# Nanobody mutations against a bacterial response regulatory domain-containing protein

Target sequence: MARKILIVDDEPSITVPLKFLMEQNRFDVMVVHSGEDALTAIEVFEPDLVLLDVMLPAVDGFQVCQSLRENPLRKNLKIVFLSAMTRDLDIAKGNTLGADAYITKPFSNAEVVRQVKDLLSG

Starting nanobody, numbered sequentially along the chain: QVQLQESGGGLVQAGGSLRLSCAASGRTDGIIFLAWFRQTPGKEREFVAAINWELGKLLYADSVKGRLTISRGNAKNTVSLQMNVLKPDDTAVYYCAAKIVQGGRYERYWGQGTQVTVSS

This is the structural model for those sequences.
């Protein structure tokens, strides 16, 4: 069965090409556009990895990450931030909340694919 | 311990409508969601729509937004999928799914499926 990637980002200029990139790498992909939808999507889709924007309306990506890490039934879920927030403090916050990686925007396709494959291979 | 029964499938012409129903029975405390998935031969099951049971929050796959509508049904622990403006590409077996937290563990249940066939 193909590994499952959830993309959480409200910008089509990010989600459309990123979905295509992940599908070209043989992942099964779901896209949602808000933090609230992400929490539901994780339950219904059961992804192996989430590519998670920080800047989301209402429930931001840090809040989503925190919620997932407080749930012991989701401890194995890989969480990768994909964010325009590039300050050292933002990156450190992502790591402290328990993200597995933090990728800054703009990103290269090769960097995202490498990070996703490395995290899903162990 | 949870059983899901779908109904309402059938043959319909393109542009037509169907309403699917799913009833959950058994140990239904702790339901997180009820949802619809669909499957065409040779492909994995594809998410269609879900309702978060406690909050009523709806989630749709992008491919079905605006044409398919999930809602609570009239009976307890029932969901409906209203399917409008059906296309041949909507032909699939439609499965009801439930996810439940019991005893600190997630458990997922599937119905037997109901066939929807859309002729051109």
């Amino acid at each position: 069965m193909a590994r499952k990637i959830l993309i959480v980002d409200d910008e089509p200029s990010i989600t459309v090409p990123l979905k295509f990139l992940m599908e070209q790498n043989r992942f099964d992909v779901m896209v949602v556009h808000s933090g609230e939808d992400a929490l539901t999507a994780i339950e219904v889709f059961e992804p192996d990895l989430v590519l998670l924007d920080v800047m989301l309306p209402a429930v931001d990506g840090f809040q989503v990450c925190q919620s997932l890490r407080e749930n012991p039934l989701r401890k194995n879920l890989k969480i990768v931030f994909l964010s325009a927030m590039t300050r050292d403090l933002d990156i450190a916050k992502g790591n402290t909340l328990g993200a597995d990686a933090y990728i800054t925007k703009p990103f290269s396709n090769a960097e995202v694919v490498r990070q996703v494959k490395d995290l899903l291979s162990g | 311990q949870v059983q899901l029964q779908e109904s309402g499938g059938g043959l319909v012409q393109a542009g037509g409508s169907l309403r699917l129903s799913c009833a959950a029975s058994g140990r239904t405390d702790g339901i997180i969601f009820l949802a619809w998935f669909r499957q065409t031969p040779g492909k994995e099951r594809e998410f269609v729509a879900a309702i978060n049971w406690e909050l009523g929050k709806l989630l749709y796959a992008d491919s079905v937004k605006g044409r398919l509508t999930i809602s609570r049904g009239n009976a307890k622990n029932t969901v409906s999928l209203q399917m409008n403006v059906l296309k041949p590409d909507d032909t699939a077996v439609y499965y009801c799914a439930a996810k439940i937290v019991q005893g600190g563990r997630y458990e997922r249940y599937w119905g037997q499926g109901t066939q929807v066939t859309v002729s051109s």

All structures and binding effects described here are computed estimates that have not been confirmed by experiment.

## CDR2 and the target's acidic helix

The starting nanobody served as the initial reference. The first mutant combined L58P and L59Y in CDR2, where L58 grazed target D37 and L59 packed against target M30, D37, T40 and A41. The pair was predicted to diminish binding. No reliable pose emerged, so a backbone constraint from proline could not be distinguished from crowding by tyrosine.

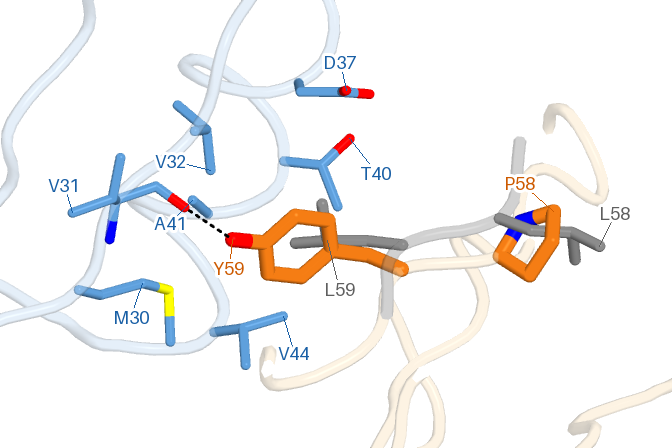
L59Y and L58P near target M30, D37, T40, A41 and V44, with old side chains in gray, new ones in orange and target residues in blue. The close-ups each come from a single predicted structure, whose polar contacts are dashed; only those that persist from model to model count as bonds in the text.

## Contacts across the three CDRs

F33H, Y106V and R108N were introduced together. In CDR1, F33 lay against target E43 and V44. In CDR3, Y106 hydrogen-bonded to target N71 and packed on L73 and R74, while R108 formed a salt bridge with target E46 and hydrogen bonds to the E43 and V44 backbone. This mutant ranked worse. Its placement was uncertain, perhaps because packing and charge pairing were disturbed at once.

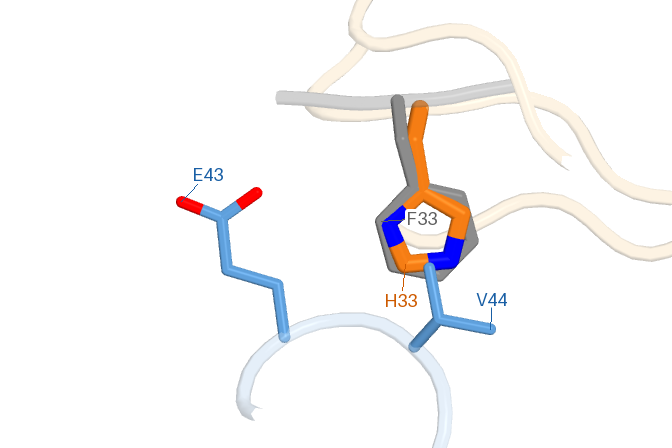
F33H beside target E43 and V44.

Another mutant paired F33Y, at the contact with target E43 and V44, with N52G and L58D, at CDR2 positions that only brushed target T40 and D37, respectively. Predicted binding was essentially unchanged, and the reference was retained. Y33 preserved the ring's packing, and both CDR2 contacts stayed marginal. Binder K57 gained a backbone hydrogen bond with target T40, while binder I32 lost its packing on target E43.

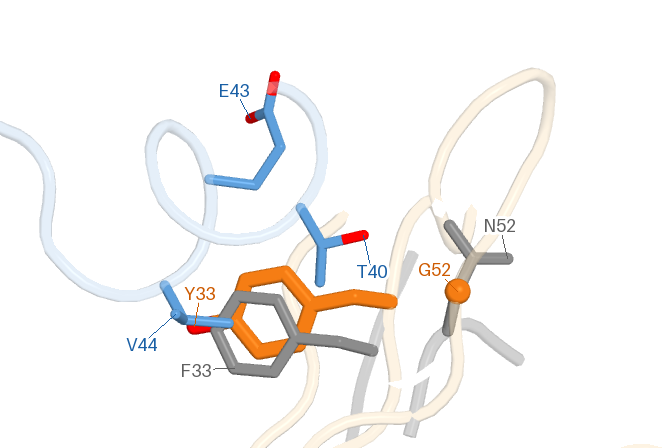
F33Y and N52G with target T40, E43 and V44.

K99S, Y106F and R108A all lay in CDR3. K99 packed on target E43, bonded to its backbone and formed salt bridges with E43 and E46, although it sat near the like charge of target R74. Y106 contacted target N71, L73 and R74, and R108 also paired with E46. The calculation disfavored the combination. It produced no dependable pose, plausibly because two positive charges facing the glutamates had been removed.

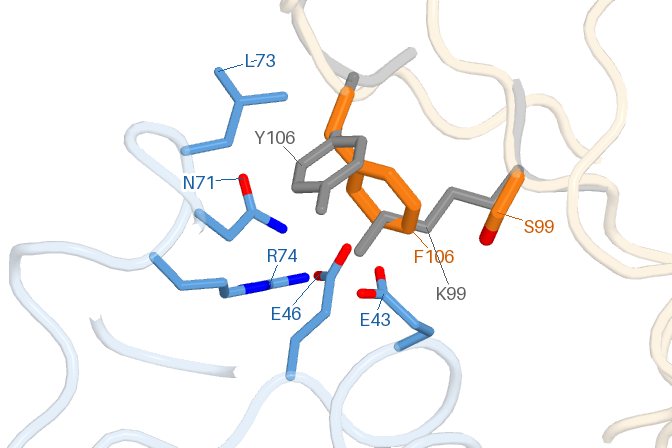
Y106F and K99S, overlaid on the reference pose, with target E43, E46, N71, L73 and R74.

The single mutation K57N replaced a CDR2 lysine that formed a salt bridge with target E36. The result was a large predicted gain, and this mutant became the reference. N57 packed against target E36 and hydrogen-bonded to its backbone, as well as to D37 and T40. Binder N52 now bonded to and packed on target T40, and binder L55 reached target L39. The shorter amide probably let the loop settle against the helix, trading an exposed ion pair for several close contacts.

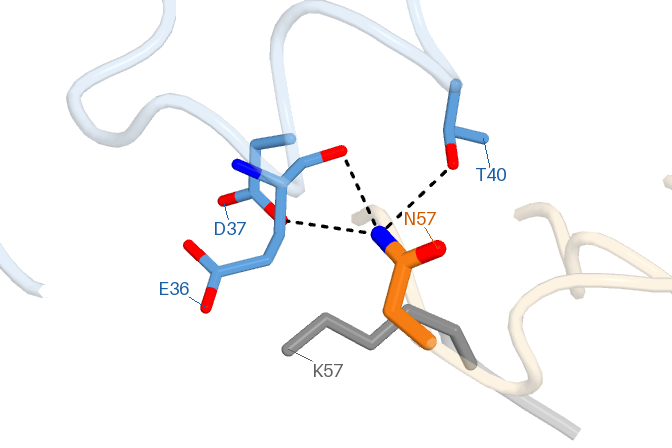
K57N with target E36, D37 and T40.

Y106V, tested alone, removed the ring that lay on target L73 and R74 and the hydroxyl available to bond with N71. The mutant ranked about level with the reference and was not adopted. V106 made only glancing contact with target L73, suggesting that the tyrosine's interactions contributed little net benefit.

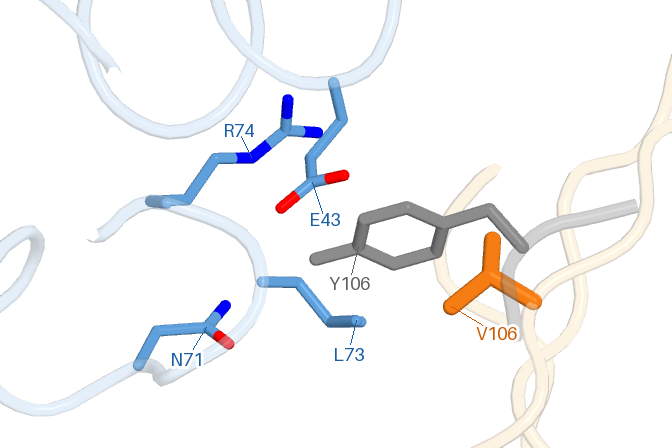
Y106V with target E43, N71, L73 and R74.

## Around target T40 and L73

N52S shortened the residue that bonded to and packed on target T40, and G104I added bulk where CDR3 skimmed target L73. Together they gave a predicted loss. S52 kept the packing without the hydrogen bond, and I104 found no stable partner. Binder L55 also separated from target L39, and binder Y106 from target R74, so either loop could have been responsible.

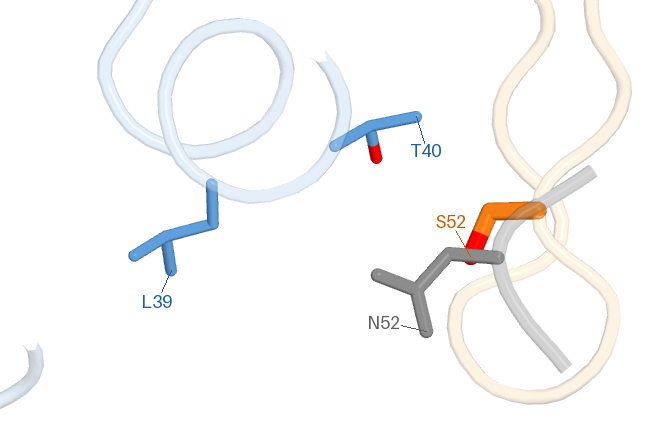
N52S near target L39 and T40.

F33V, N52H and N57H altered the packing on target E43 and V44, the bond to T40 and the network with E36, D37 and T40, respectively. The calculation showed no clear preference, leaving the reference in place. V33 retained only target E43, and H52 scarcely reached T40. H57 packed on target E36 and bonded to D37 and its backbone, apparently replacing part of the asparagine's role. Binder K99 gained packing on target E46, while L55 lost target L39.

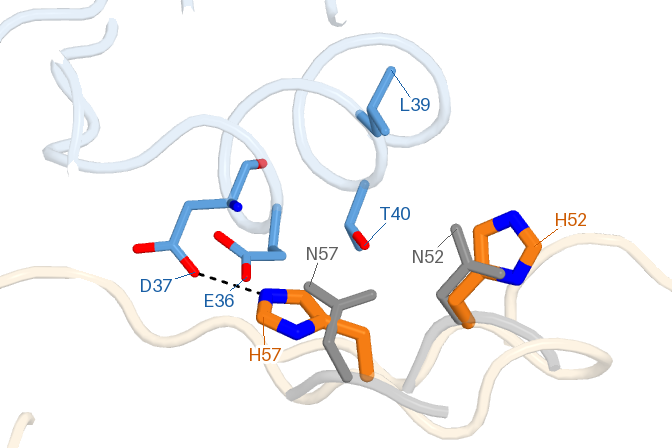
N57H and N52H with target E36, D37, L39 and T40.

N52H, again replacing the hydrogen-bond partner of target T40, was next combined with I31L, at a CDR1 position without a persistent target contact. This pair was predicted to boost binding, and both mutations were carried forward. H52 packed on target T40 without a hydrogen bond, and L31 still made no lasting contact. The contacts did not explain the gain, and neither mutation could be credited alone.

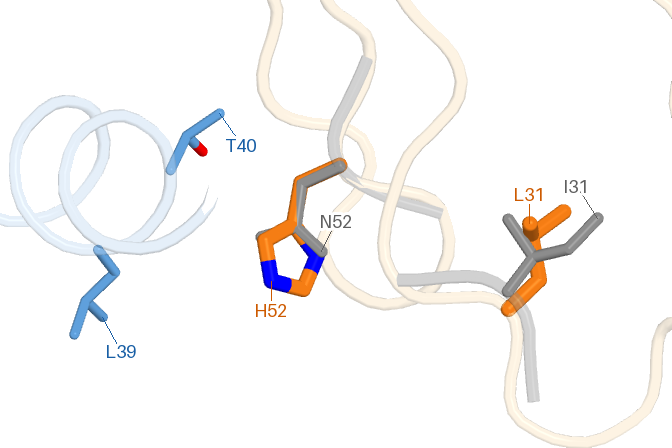
N52H and I31L, shown with target L39 and T40.

V101Q lengthened a CDR3 residue that just reached target L73, and Y106F removed the hydroxyl from the tyrosine that bonded to target N71. There was no appreciable predicted change, and the pair was set aside. Q101 bonded to target N71 and packed on L73, while F106 kept the packing on L73 and R74. The hydrogen bond had in effect moved between binder residues, which may explain the even exchange.

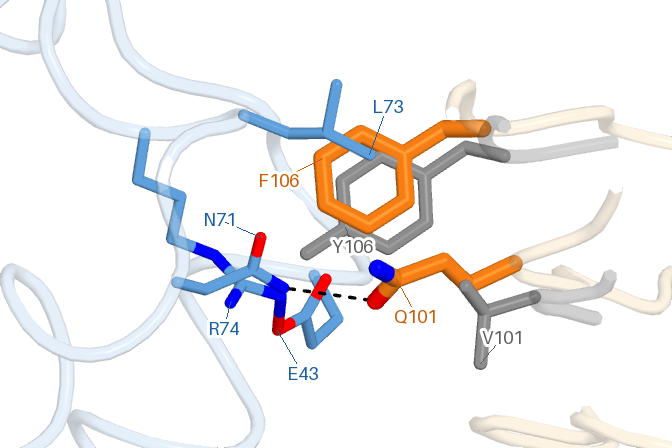
Y106F and V101Q with target E43, N71, L73 and R74.

A50Y placed a large ring where CDR2 lightly touched target T40 and V44, and R105G removed a CDR3 side chain with no steady partner. The mutant ranked far worse. Y50 packed on both target residues, and binder D62 gained a hydrogen bond to target H33, but binder I32, H52 and L55 lost their packing on target E43, T40 and L39. The ring may have wedged the surfaces apart, although the glycine could also have loosened CDR3.

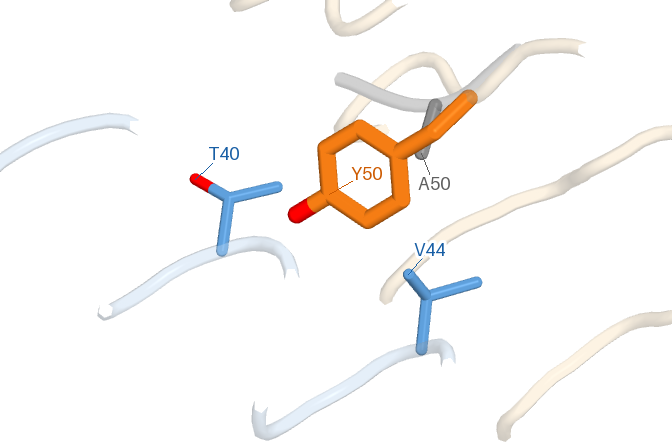
A50Y beside target T40 and V44.

I32V trimmed a CDR1 residue resting on target E43, and H52L replaced the imidazole resting on target T40. A large predicted loss followed. V32 kept its contact and L52 packed on both T40 and E43, but binder N57 lost its bonds to target D37 and the E36 backbone, and L55 lost target L39. The branched leucine may have displaced CDR2, though its effect was not isolated.

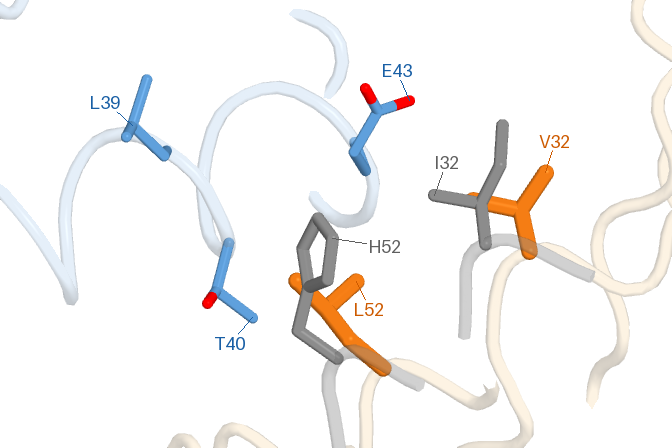
H52L and I32V with target L39, T40 and E43.

## The target's E43–E46 patch and neighboring loop

R108W exchanged the arginine that paired with target E46, and bonded to the E43 and V44 backbone, for an uncharged aromatic residue. It was disfavored by the calculation. W108 packed on target V44 but made none of those polar interactions. Binder F33 and L59 gained packing on target T40 and M30, whereas I32, H52 and L55 lost theirs, and binder E44 approached the like charge of target D28. Hydrophobic bulk appeared to be a poor substitute for charge pairing here.

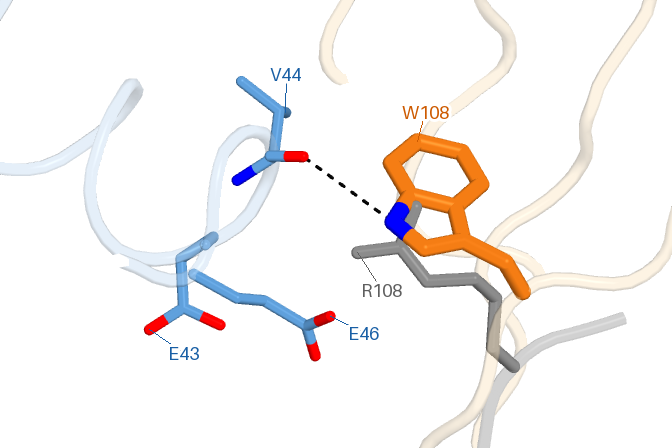
R108W with target E43, V44 and E46.

F33V was then combined with V101Q and Y106F. In the reference, F33 packed on target E43 and V44, V101 grazed L73, and Y106 contacted N71, L73 and R74. The mutant ranked better and became the reference. Q101 and F106 repeated their earlier contacts, V33 touched only target E43, and binder K99 and R108 lost their bonds to the target backbone. Because the CDR3 pair had been neutral alone, F33V appeared to make the difference in this background, although the reduced contacts did not show why.

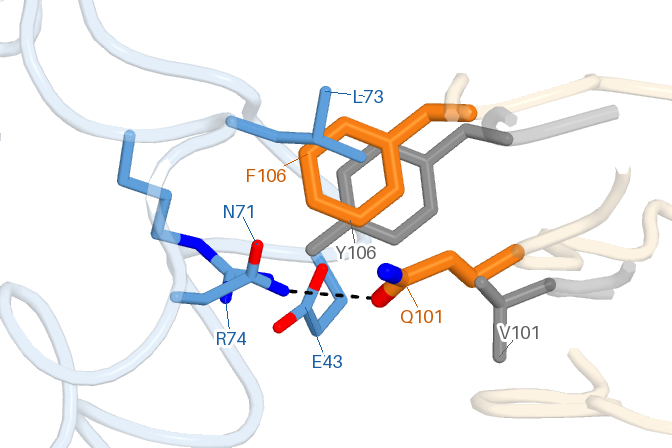
Y106F and V101Q alongside target E43, N71, L73 and R74.

L58Q, K99T and R108W changed a marginal contact with target D37, the lysine paired with target E43 and E46, and the arginine paired with E46. They were predicted to diminish binding sharply. The complex could not be modelled with confidence. As in the earlier mutant lacking both charges, leaving the target's glutamates without partners was a likely cause.

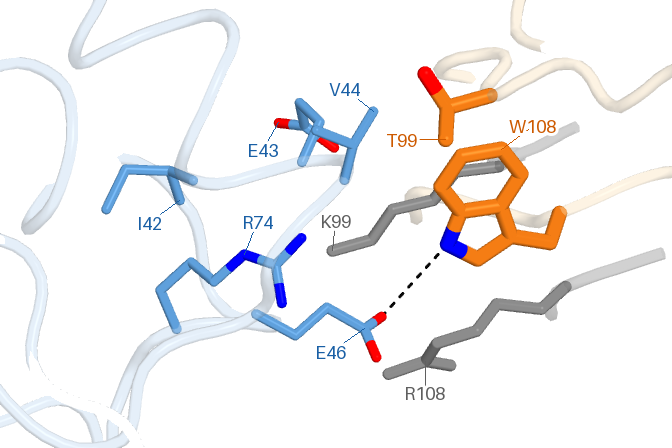
K99T and R108W with target I42, E43, V44, E46 and R74.

V33Y enlarged the residue touching target E43, while R108A truncated the one paired with target E46. The outcome was a predicted loss. Y33 packed on target E43 and V44, and binder K99 regained its bond to the E43 backbone, but A108 made no stable contact. Loss of the salt bridge, the return of a ring at position 33, or both could have accounted for the result.

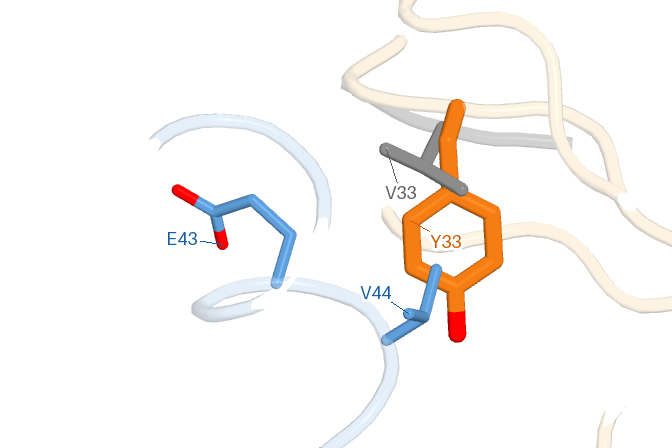
V33Y beside target E43 and V44.

V33Y, Q101Y and R105Y introduced three tyrosines. V33 had packed on target E43, Q101 had bonded to N71 and packed on L73, and R105 had brushed L73. The calculation strongly disfavored this mutant. Y33 added packing on target V44, and binder K99 and R108 recovered their bonds to the target backbone, but Y101 lost the N71 bond and Y105 remained peripheral. These changes did not readily explain the size of the loss.

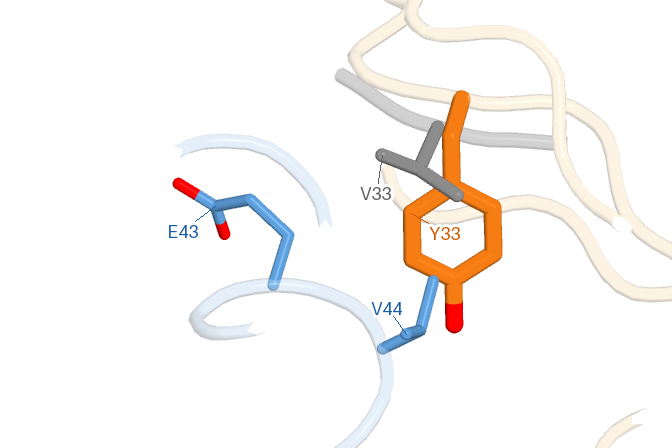
V33Y with target E43 and V44.

## The helix face at target D37–A41

L59G removed the CDR2 side chain that packed on target D37, T40 and A41. This single mutation ranked far worse. G59 had no persistent contact, and binder N57 lost its hydrogen bonds to target D37 and T40. The leucine probably both covered the helix surface and held the neighboring asparagine in position, which a flexible glycine could not do.

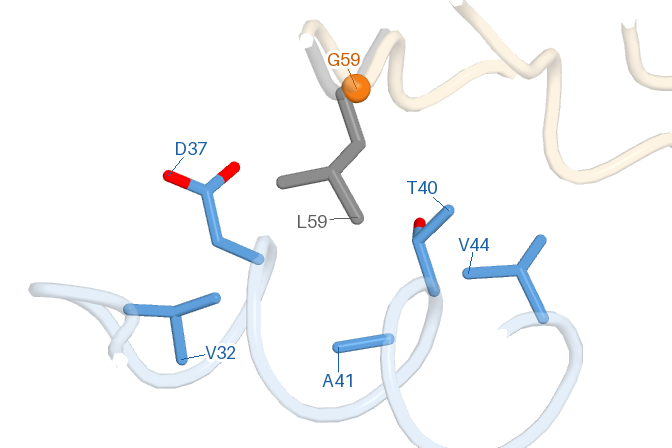
L59G with target V32, D37, T40, A41 and V44.

## Features favored by the predictions

The best design carried I31L, F33V, N52H, K57N, V101Q and Y106F. It ranked far better than the starting nanobody and had a confidently modelled interface.

Final sequence: QVQLQESGGGLVQAGGSLRLSCAASGRTDGLIVLAWFRQTPGKEREFVAAIHWELGNLLYADSVKGRLTISRGNAKNTVSLQMNVLKPDDTAVYYCAAKIQQGGRFERYWGQGTQVTVSS

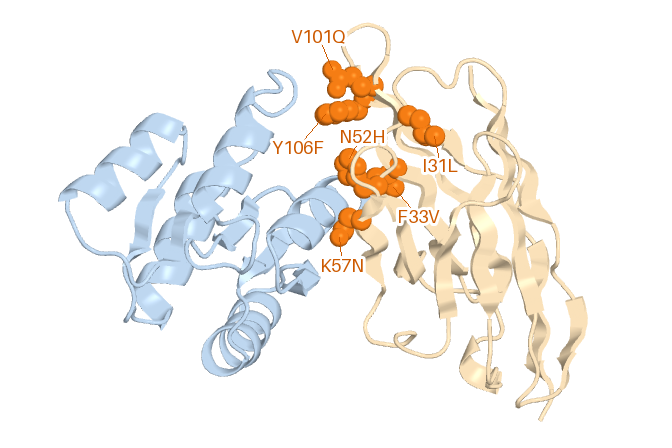
The final complex, with the target in pale blue, the binder in pale orange and side chains that differ from the start as orange spheres.

The predictions favored close CDR2 contact with the target helix spanning E36 to V44. The clearest preferences were a compact hydrogen-bonding residue at binder position 57, best met by asparagine, and hydrophobic packing from L59. Binder H52 and L55 added packing on target T40 and L39, with I32 and V33 on E43 and framework F47 on V44. At the target's E43 and E46, the calculations favored positive side chains at binder positions 99 and 108, although only 108 was tested alone. The target's N71–R74 loop accepted an amide at 101 and a ring at 106, but the ring appeared dispensable when tested.

The predictions argued against glycine at 59, removal of the CDR3 charges facing the glutamates, and changes that disrupted the N57 hydrogen bonds. Tyrosine at 50 and leucine at 52 also warranted caution, though each was tested only in combination. Added contacts were often no advantage when they came at the expense of the existing fit along the helix.